# Supplementary Note: Stepwise Mutation of a Nanobody Against an NTF2 Family Protein

The target is a nuclear transport factor 2 (NTF2) family protein from Rhabdothermincola, and the binder is a nanobody (VHH). Residues are numbered sequentially along each chain shown.

Target sequence, possibly one domain of the full protein: MSGPDALARRAAQRYVDAVNDADGERLLALFDEHATLLHPTGRYEGHASIRRFYEEIVFAGRARLRPGRLVAEDRTAMLEFFATSPLADADAAPLRTLDVFTVDGNGAITELVVYYL

Starting nanobody, the first working design: QVQLQESGGGLVQPGGSLRLSCSASGSLSNMILVGWYRQALGKQRELVANIILGIFILYIDSVKGRFTISRDNAKNMVYLQMNSLKPEDTAVYFCNALPRANSRTGPPQRYWGQGTQVTVSS

A model of the two together, with the target as the first chain:
Amino acid sequence: MSGPDALARRAAQRYVDAVNDADGERLLALFDEHATLLHPTGRYEGHASIRRFYEEIVFAGRARLRPGRLVAEDRTAMLEFFATSPLADADAAPLRTLDVFTVDGNGAITELVVYYL
Amino acid sequence: QVQLQESGGGLVQPGGSLRLSCSASGSLSNMILVGWYRQALGKQRELVANIILGIFILYIDSVKGRFTISRDNAKNMVYLQMNSLKPEDTAVYFCNALPRANSRTGPPQRYWGQGTQVTVSS
């Protein structure tokens, strides 16, 4: 696959890997410098704001993402995942989410929208 | 604008218990994340416990099984029950909340309390 949907699909896959590796620098490198993260808590604009979101919530919580369905068309990818953490109780149900990735022509994420079930 | 105020800190012997309380000036039911952080002298602030989306509860390994986070939305209170306290639990404890944004168009607004000191020493 070598079209725009392949760029979006690859960005989503690399995102999951970077989060699961807790590699903040590799994660941020996936985002365009002016990218936005739209989360139920608000709009995180640019690398500094996005870094704070991941450091203070995702990495502090030691999130572990198990990917589900991934669909991509044009420069958009939609990825289900189930978020767990070793810091949660062993019987805690995972947080179910849908992430919608938009990429530019170079495959950099320009927008990430996060929905929770 | 939400304001958070912690109470219930103090001096306690190892093995003892304390219950921290955090009162909010606004509705906690609108919070995506509520939790407790702590900062020991000379250390960085670290997570202790979070409630995410009202249902997903996290504890760091060093407190799991000893600490219990809970909340009472009707009273706009968050609690941290701390049992089997150890000297390494000595720190200033901060209540923290991150609300649901109205439309996802404005910046996130994370609120912090002023902190309450917990000291565990023999």

Every structure and every outcome described here is a computational prediction; none comes from an assay.

## I52L/F56I

The short version for I52L/F56I: predicted binding is likely much worse, and the working design stays as it is. Both positions lie in CDR2. In the working design, Phe56 sits against target residues Thr84, Ala88, Ala92 and Leu95, while Ile52 makes only slight contact with Leu95. The model does not place the candidate reliably, so its new contacts cannot be read. One plausible reason is that isoleucine, smaller and not aromatic, fills the space of Phe56 poorly, but the two mutations are not separated.

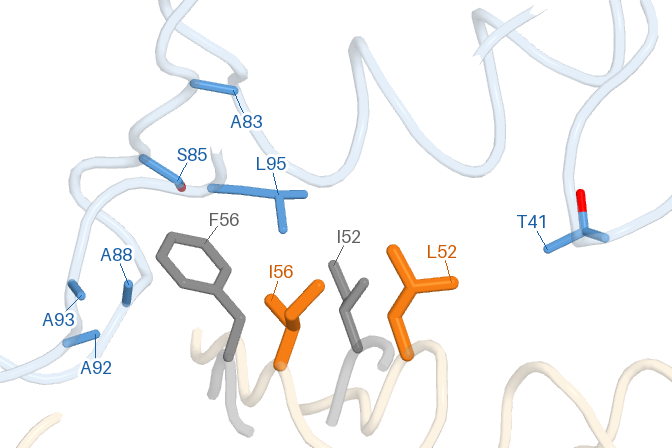
Close-up of F56I and I52L near target residues Ala88, Ala92 and Leu95, with the old side chains in gray, the new ones in orange and the target's residues in blue. Dashes in these pictures mark polar contacts in a single prediction; some don't hold up in repeat predictions, and the text doesn't count them.

## L58R/P99G

Predicted binding to the target is what is examined for the L58R/P99G candidate, and the result is a large loss relative to the working design, which is kept. Leu58, in CDR2, rests on target residues Leu87 and Ala88. Pro99, in CDR3, lightly meets Pro40 and Thr41. No dependable placement emerges for either new residue. Putting a charged arginine where leucine met two nonpolar residues may be part of the problem, though the change at Pro99 could also contribute.

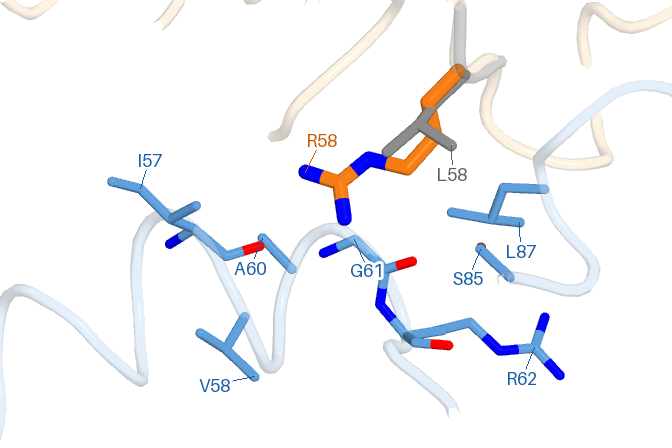
Close-up of L58R, laid onto the earlier design's pose, near target residues Arg62, Ser85 and Leu87.

## L58P/P99F

On the matter of L58P/P99F, predicted binding suffers badly, and neither mutation is carried forward. The same two binder positions change again, so the contacts at stake are those of Leu58 with the target's Leu87 and Ala88, and the light touch of Pro99 on Pro40 and Thr41. Once more the modelled complex is too uncertain to show what replaces them. Proline is nonpolar but smaller and more rigid than leucine, which may make it a poor substitute at position 58. The pairing leaves the share of P99F unknown.

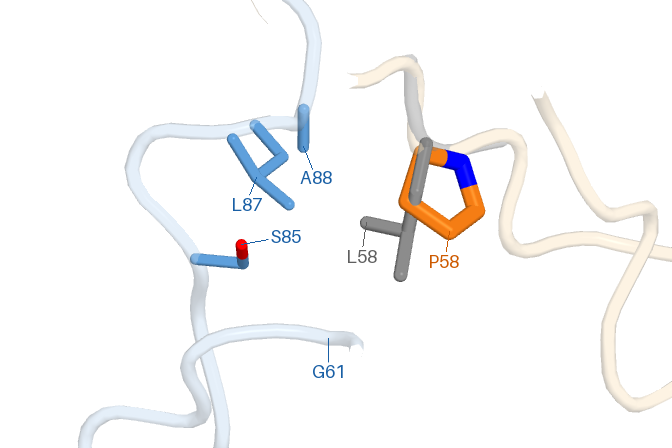
Close-up of L58P, laid onto the earlier design's pose, near target residues Ser85, Leu87 and Ala88.

## F56Y/R104I

The effect of F56Y/R104I on predicted binding is favorable, and the pair enters the working design. Tyr56, in CDR2, keeps all of the contacts of Phe56 with target residues Thr84, Ala88, Ala92 and Leu95, and its side chain adds a hydrogen bond to the backbone of Ser85. In CDR3, Arg104 gives up its packing against Leu38, His39, Pro40 and Tyr115 and its hydrogen bond to the backbone of Val114; Ile104 makes only slight contact with Leu38 and Arg43. Binder residue Ile55, itself unchanged, now leans on Leu95. The gain may reflect tyrosine being both aromatic and polar, but no variant separates it from R104I.

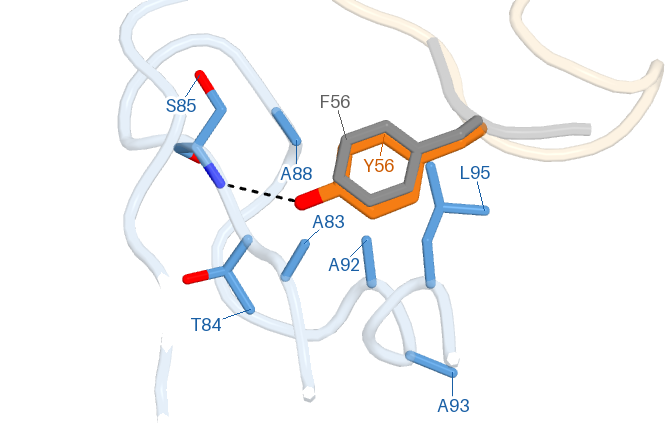
Close-up of F56Y near target residues Thr84, Ser85, Ala92 and Leu95.

## P99Y/P107G

P99Y/P107G, compared with the working design, is predicted to reduce affinity for the target by a large margin, so both prolines stay. Both belong to CDR3 and both have only light contacts: Pro99 with target residues Pro40 and Thr41, Pro107 with Thr41, Gly42 and Arg43. The candidate's pose is not trustworthy enough to compare. Such slight contacts do not by themselves account for so large a loss. Glycine is more flexible than proline, so a less ordered loop is one possibility.

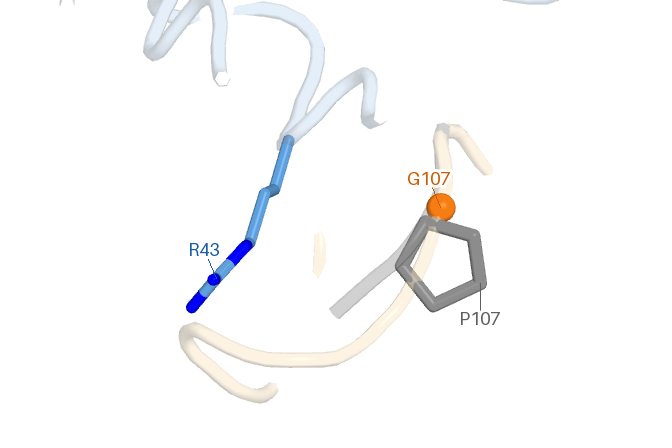
Close-up of P107G near target residue Arg43.

## I32F

The interaction made by the I32F candidate is predicted to gain strength over the working design, and the mutation is carried forward. Position 32 is in CDR1. Ile32 lies against target residues Pro40 and Thr41; Phe32 keeps Thr41, gives up Pro40, and takes up His39 and Tyr116. A larger, aromatic side chain probably suits this patch, which includes two aromatic target residues. As the only mutation here, I32F accounts for the predicted gain.

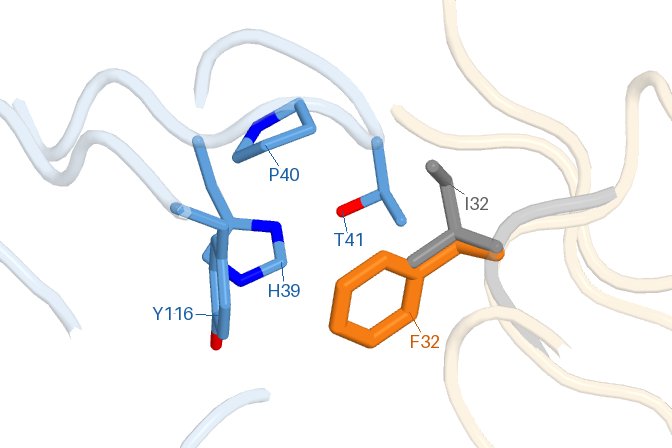
Close-up of I32F near target residues His39, Pro40, Thr41 and Tyr116.

## Y59W/T105V

The short version for Y59W/T105V: predicted binding is likely worse, and the working design is unchanged. Tyr59, in CDR2, pairs with target residue Leu87 through a hydrogen bond between the two backbones, and Trp59 retains it. Thr105, in CDR3, only grazes Arg43, as does Val105. The listed contacts are therefore the same before and after, and they do not explain the loss. Nor can it be assigned to one mutation of the pair.

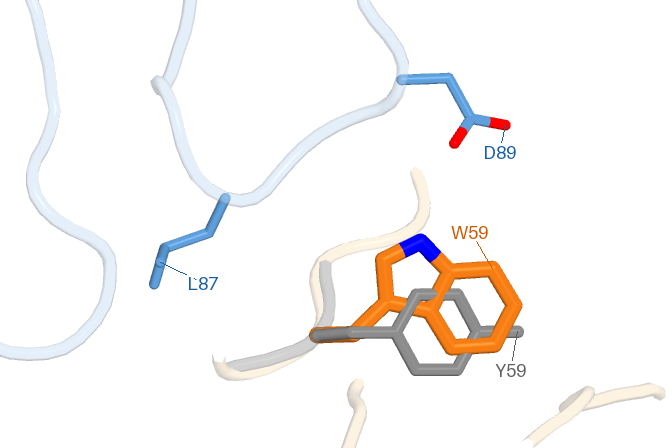
Close-up of Y59W near target residues Leu87 and Asp89.

## I55R/L98F

Predicted binding to the target is what is examined for the I55R/L98F candidate, and the result is a gain over the working design, so both mutations are adopted. In CDR2, Arg55 keeps the packing of Ile55 against target residue Leu95 and adds a side-chain hydrogen bond to the backbone of Leu117. In CDR3, Phe98 covers the same two residues as Leu98, Thr41 and Ile57. Elsewhere on the binder, Tyr56 picks up Ala93 while Ala101 loses its packing against Thr41. The added hydrogen bond and the larger aromatic ring could each help; this candidate cannot tell them apart.

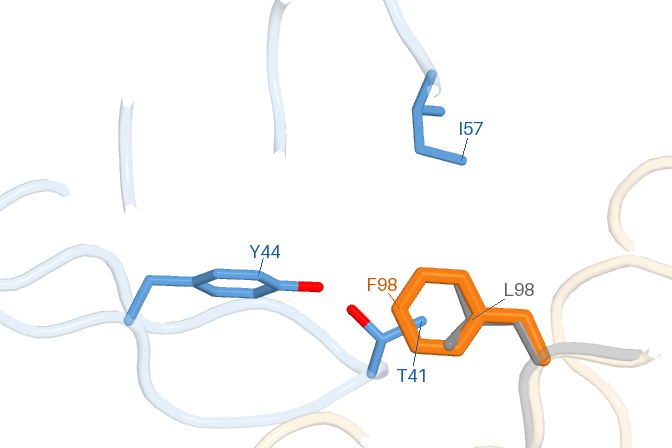
Close-up of L98F near target residues Thr41, Tyr44 and Ile57.

## L58I/A101V

On the matter of L58I/A101V, predicted binding is essentially unaffected, and the mutations are not carried forward. In CDR2, Ile58 rests on target residues Leu87 and Ala88 just as Leu58 does. In CDR3, Val101 preserves the backbone-to-backbone hydrogen bond of Ala101 with Pro40, and its side chain also packs against Thr41. Leucine and isoleucine are alike in size and nonpolar character, which fits the level result. The extra contact at Thr41 brings no visible benefit.

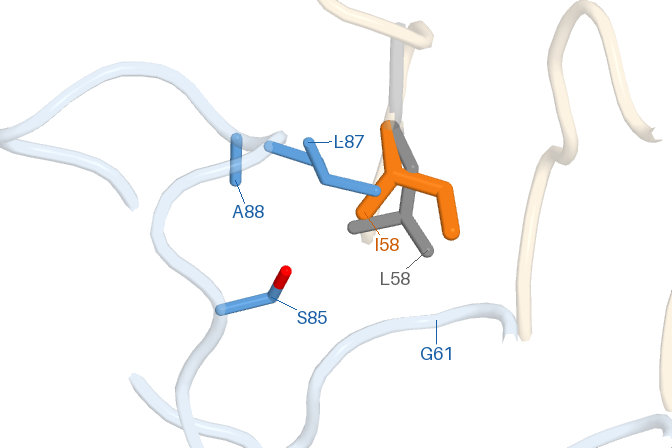
Close-up of L58I near target residues Gly61, Ser85, Leu87 and Ala88.

## P108E/R110H

The effect of P108E/R110H on predicted binding is detrimental, and the working design keeps Pro108 and Arg110. Both positions are in CDR3. Glu108 still lies against target residue Tyr44, as Pro108 does. At position 110 the change is clearer: Arg110 forms a salt bridge with Glu56, whereas His110 makes only slight contact with it. Losing that pairing of opposite charges is a likely cause, although a contribution from P108E cannot be excluded.

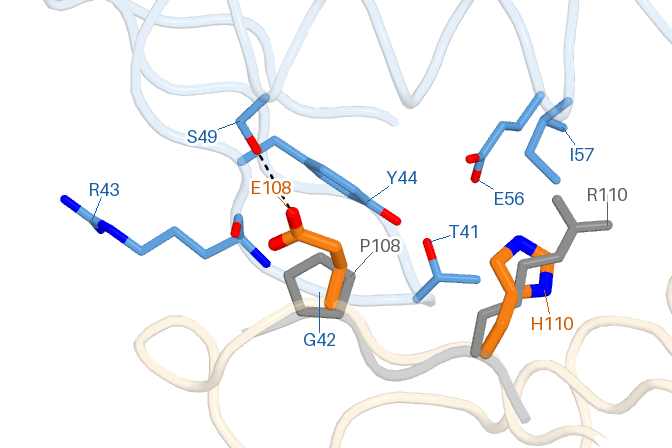
Close-up of P108E and R110H near target residues Arg43, Tyr44 and Glu56.

## I57L/P108R

I57L/P108R, compared with the working design, is predicted to reduce affinity for the target, and it is set aside. Ile57, in CDR2, has only light contact with target residues Leu87, Ala88 and Asp89, and Leu57 has the same. In CDR3, Pro108 packs against Tyr44, but Arg108 abandons that residue for Thr41. The lost contact with Tyr44 may matter, since it is the main recorded difference, but the two mutations were made together.

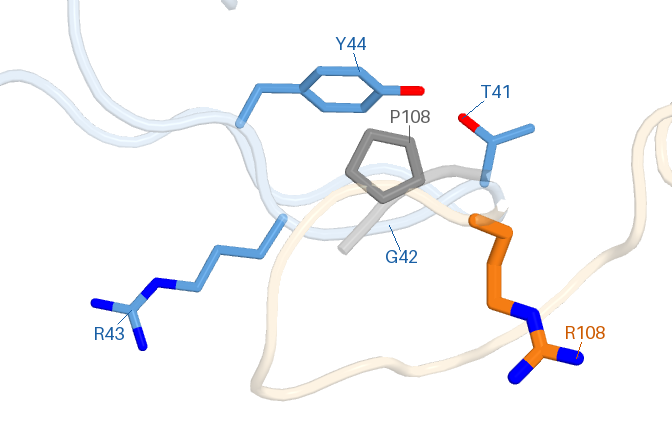
Close-up of P108R near target residues Thr41, Gly42, Arg43 and Tyr44.

## L53M/P99K

The interaction made by the L53M/P99K candidate is predicted to keep roughly the strength of the working design, which is retained. In CDR2, Met53 packs against target residue Tyr116 as Leu53 does; both side chains are nonpolar and of similar size, so the swap is plausibly mild. In CDR3, Lys99 adds a light touch on Pro40 to the one Pro99 has with Thr41. Unmutated binder residues also shift, with Phe32 gaining Pro40 and Pro108 gaining Arg43, yet no predicted improvement follows.

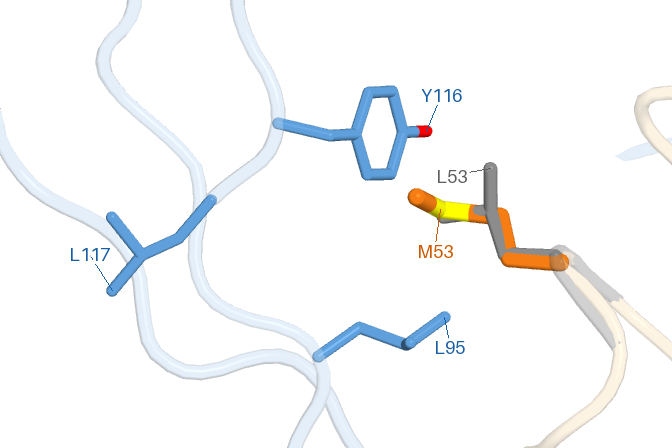
Close-up of L53M near target residues Leu95, Tyr116 and Leu117.

## R55S/P107V

The short version for R55S/P107V: likely no real change in predicted binding, and the working design stands. In CDR2, Arg55 packs against target residue Leu95 and hydrogen-bonds to the backbone of Leu117; the shorter Ser55 has no lasting contact with the target. In CDR3, Pro107 lightly meets Thr41, Gly42 and Arg43, while Val107 meets only Thr41. Neighboring Pro108 gains contact with Gly42 and Arg43. That gain might offset the loss at position 55, or the contacts of Arg55 may simply be worth little.

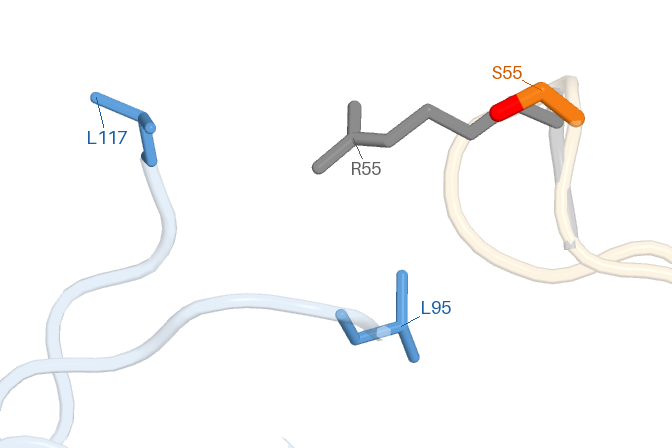
Close-up of R55S near target residues Leu95 and Leu117.

## F32N

Predicted binding to the target is what is examined for the F32N candidate, and the result is a large loss relative to the working design, so Phe32 remains. In CDR1, Phe32 packs against target residues His39, Thr41 and Tyr116. Asn32 instead lies against Pro40 and forms a side-chain hydrogen bond to its backbone. This mutation stands alone, so the predicted loss belongs to it. A small polar side chain evidently does not replace the broad aromatic contact in the model, even with a hydrogen bond gained.

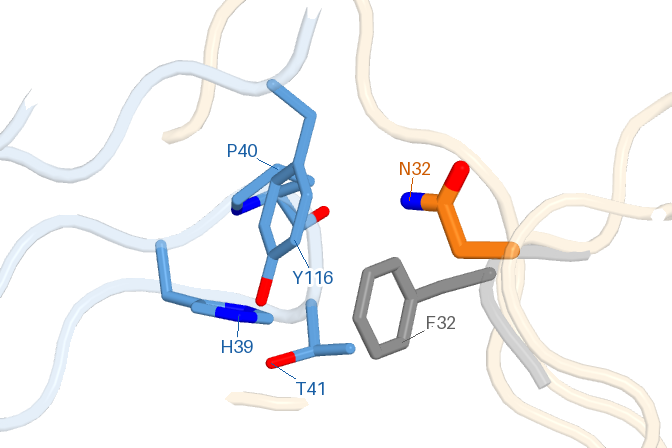
Close-up of F32N near target residues His39, Pro40, Thr41 and Tyr116.

## R55S/Y59N

On the matter of R55S/Y59N, predicted binding is about the same, and neither mutation is adopted. Both are in CDR2. Ser55 again loses the packing of Arg55 against target residue Leu95 and the hydrogen bond to the backbone of Leu117, and Tyr56 loses its contact with Ala93. Asn59 keeps the backbone-to-backbone hydrogen bond with Leu87, which does not depend directly on the side chain. The contacts alone would suggest some cost, and they do not explain why none is predicted.

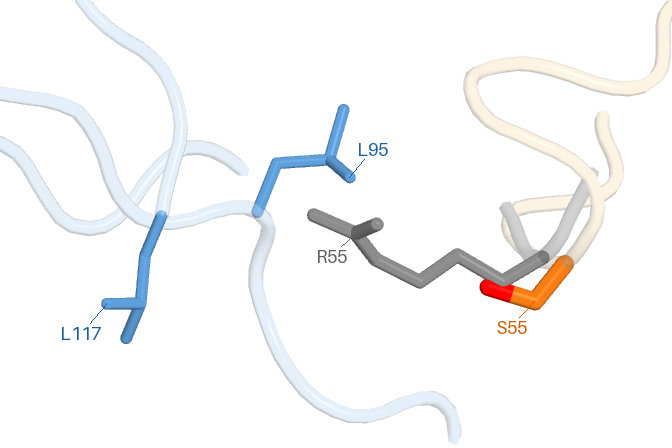
Close-up of R55S, from the candidate that also carries Y59N, near target residues Leu95 and Leu117.

## I57V/P108H

The effect of I57V/P108H on predicted binding is neutral, and the working design is kept. In CDR2, Val57 has the same slight contacts as Ile57 with target residues Leu87, Ala88 and Asp89. In CDR3, His108 stays packed against Tyr44, as Pro108 is, and nearby Thr105 gains contact with Leu38. Keeping the Tyr44 contact may be why this change at position 108 is tolerated.

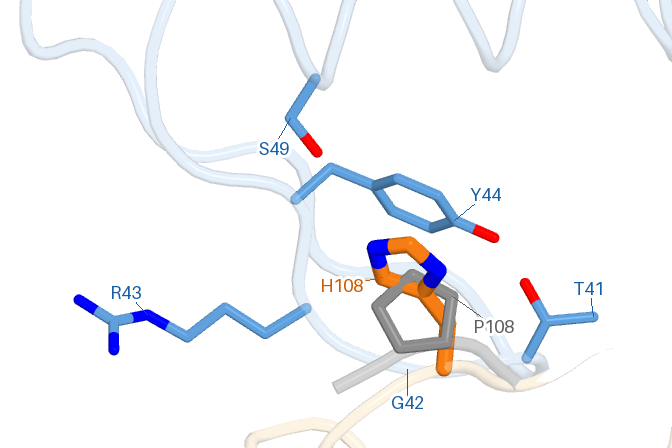
Close-up of P108H near target residues Thr41, Arg43 and Tyr44.

## The Overall Best Design

The best design overall is the working design that carries I32F, I55R, F56Y, L98F and R104I. It is predicted to bind far better than the starting nanobody, and its interface is modelled with confidence.

Final nanobody sequence: QVQLQESGGGLVQPGGSLRLSCSASGSLSNMFLVGWYRQALGKQRELVANIILGRYILYIDSVKGRFTISRDNAKNMVYLQMNSLKPEDTAVYFCNAFPRANSITGPPQRYWGQGTQVTVSS

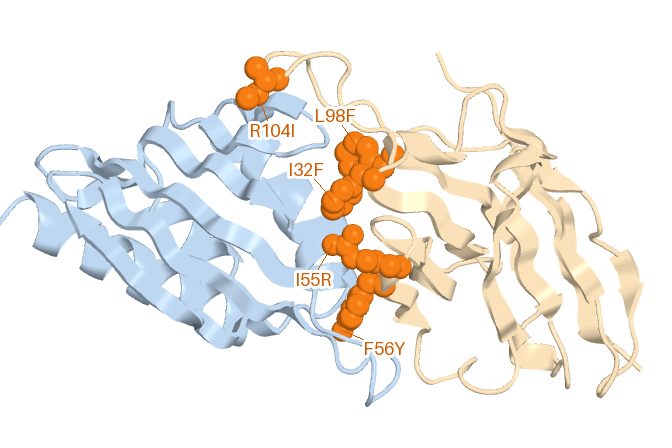
The whole final complex, with the target in pale blue, the binder in pale orange and the side chains that differ from the start as orange spheres.

## What This Target Wants From a Binder

The predictions favor a broad, largely nonpolar and aromatic contact surface, supported by a few polar anchors. The clearest lesson is at position 32, where single mutations isolate the effect: phenylalanine against His39, Thr41 and Tyr116 of the target is preferred to isoleucine, and asparagine is strongly disfavored.

Position 56 appears to want a large aromatic side chain against Thr84, Ala88, Ala92 and Leu95, with tyrosine also reaching the backbone of Ser85. Position 58 seems to need a leucine-like side chain over Leu87 and Ala88; isoleucine is tolerated, while arginine and proline appear only in candidates predicted to be much worse. These lessons rest on paired mutations and stay provisional. Phe98, over Thr41 and Ile57, arrives in a favorable pair, but its own share is unknown.

Among the polar contacts, Arg110 is best kept opposite Glu56, since the candidate that loses this salt bridge is predicted to be worse. Asp61 and Lys64, in the framework, form a salt bridge with Arg62 and hydrogen bonds to the backbone of Pro86, Leu87 and Ala88; neither was varied, so their importance is untested. The backbone hydrogen bonds of Tyr59, Ala101 and Gly106 with Leu87, Pro40 and Arg43 are also worth preserving, although keeping the one at position 59 does not protect the Y59W/T105V candidate. Arg55 looks dispensable, as serine there twice leaves predicted binding level, each time alongside another mutation.

At position 108, proline or histidine against Tyr44 is the safer choice; arginine and glutamate occur only in weaker predicted pairs. Position 99 calls for caution: glycine, phenylalanine and tyrosine all appear in candidates with large predicted losses, whereas lysine is tolerated, and none was tried alone. Above all, the predictions advise against giving up aromatic or nonpolar packing at the center of the interface for a single new polar contact.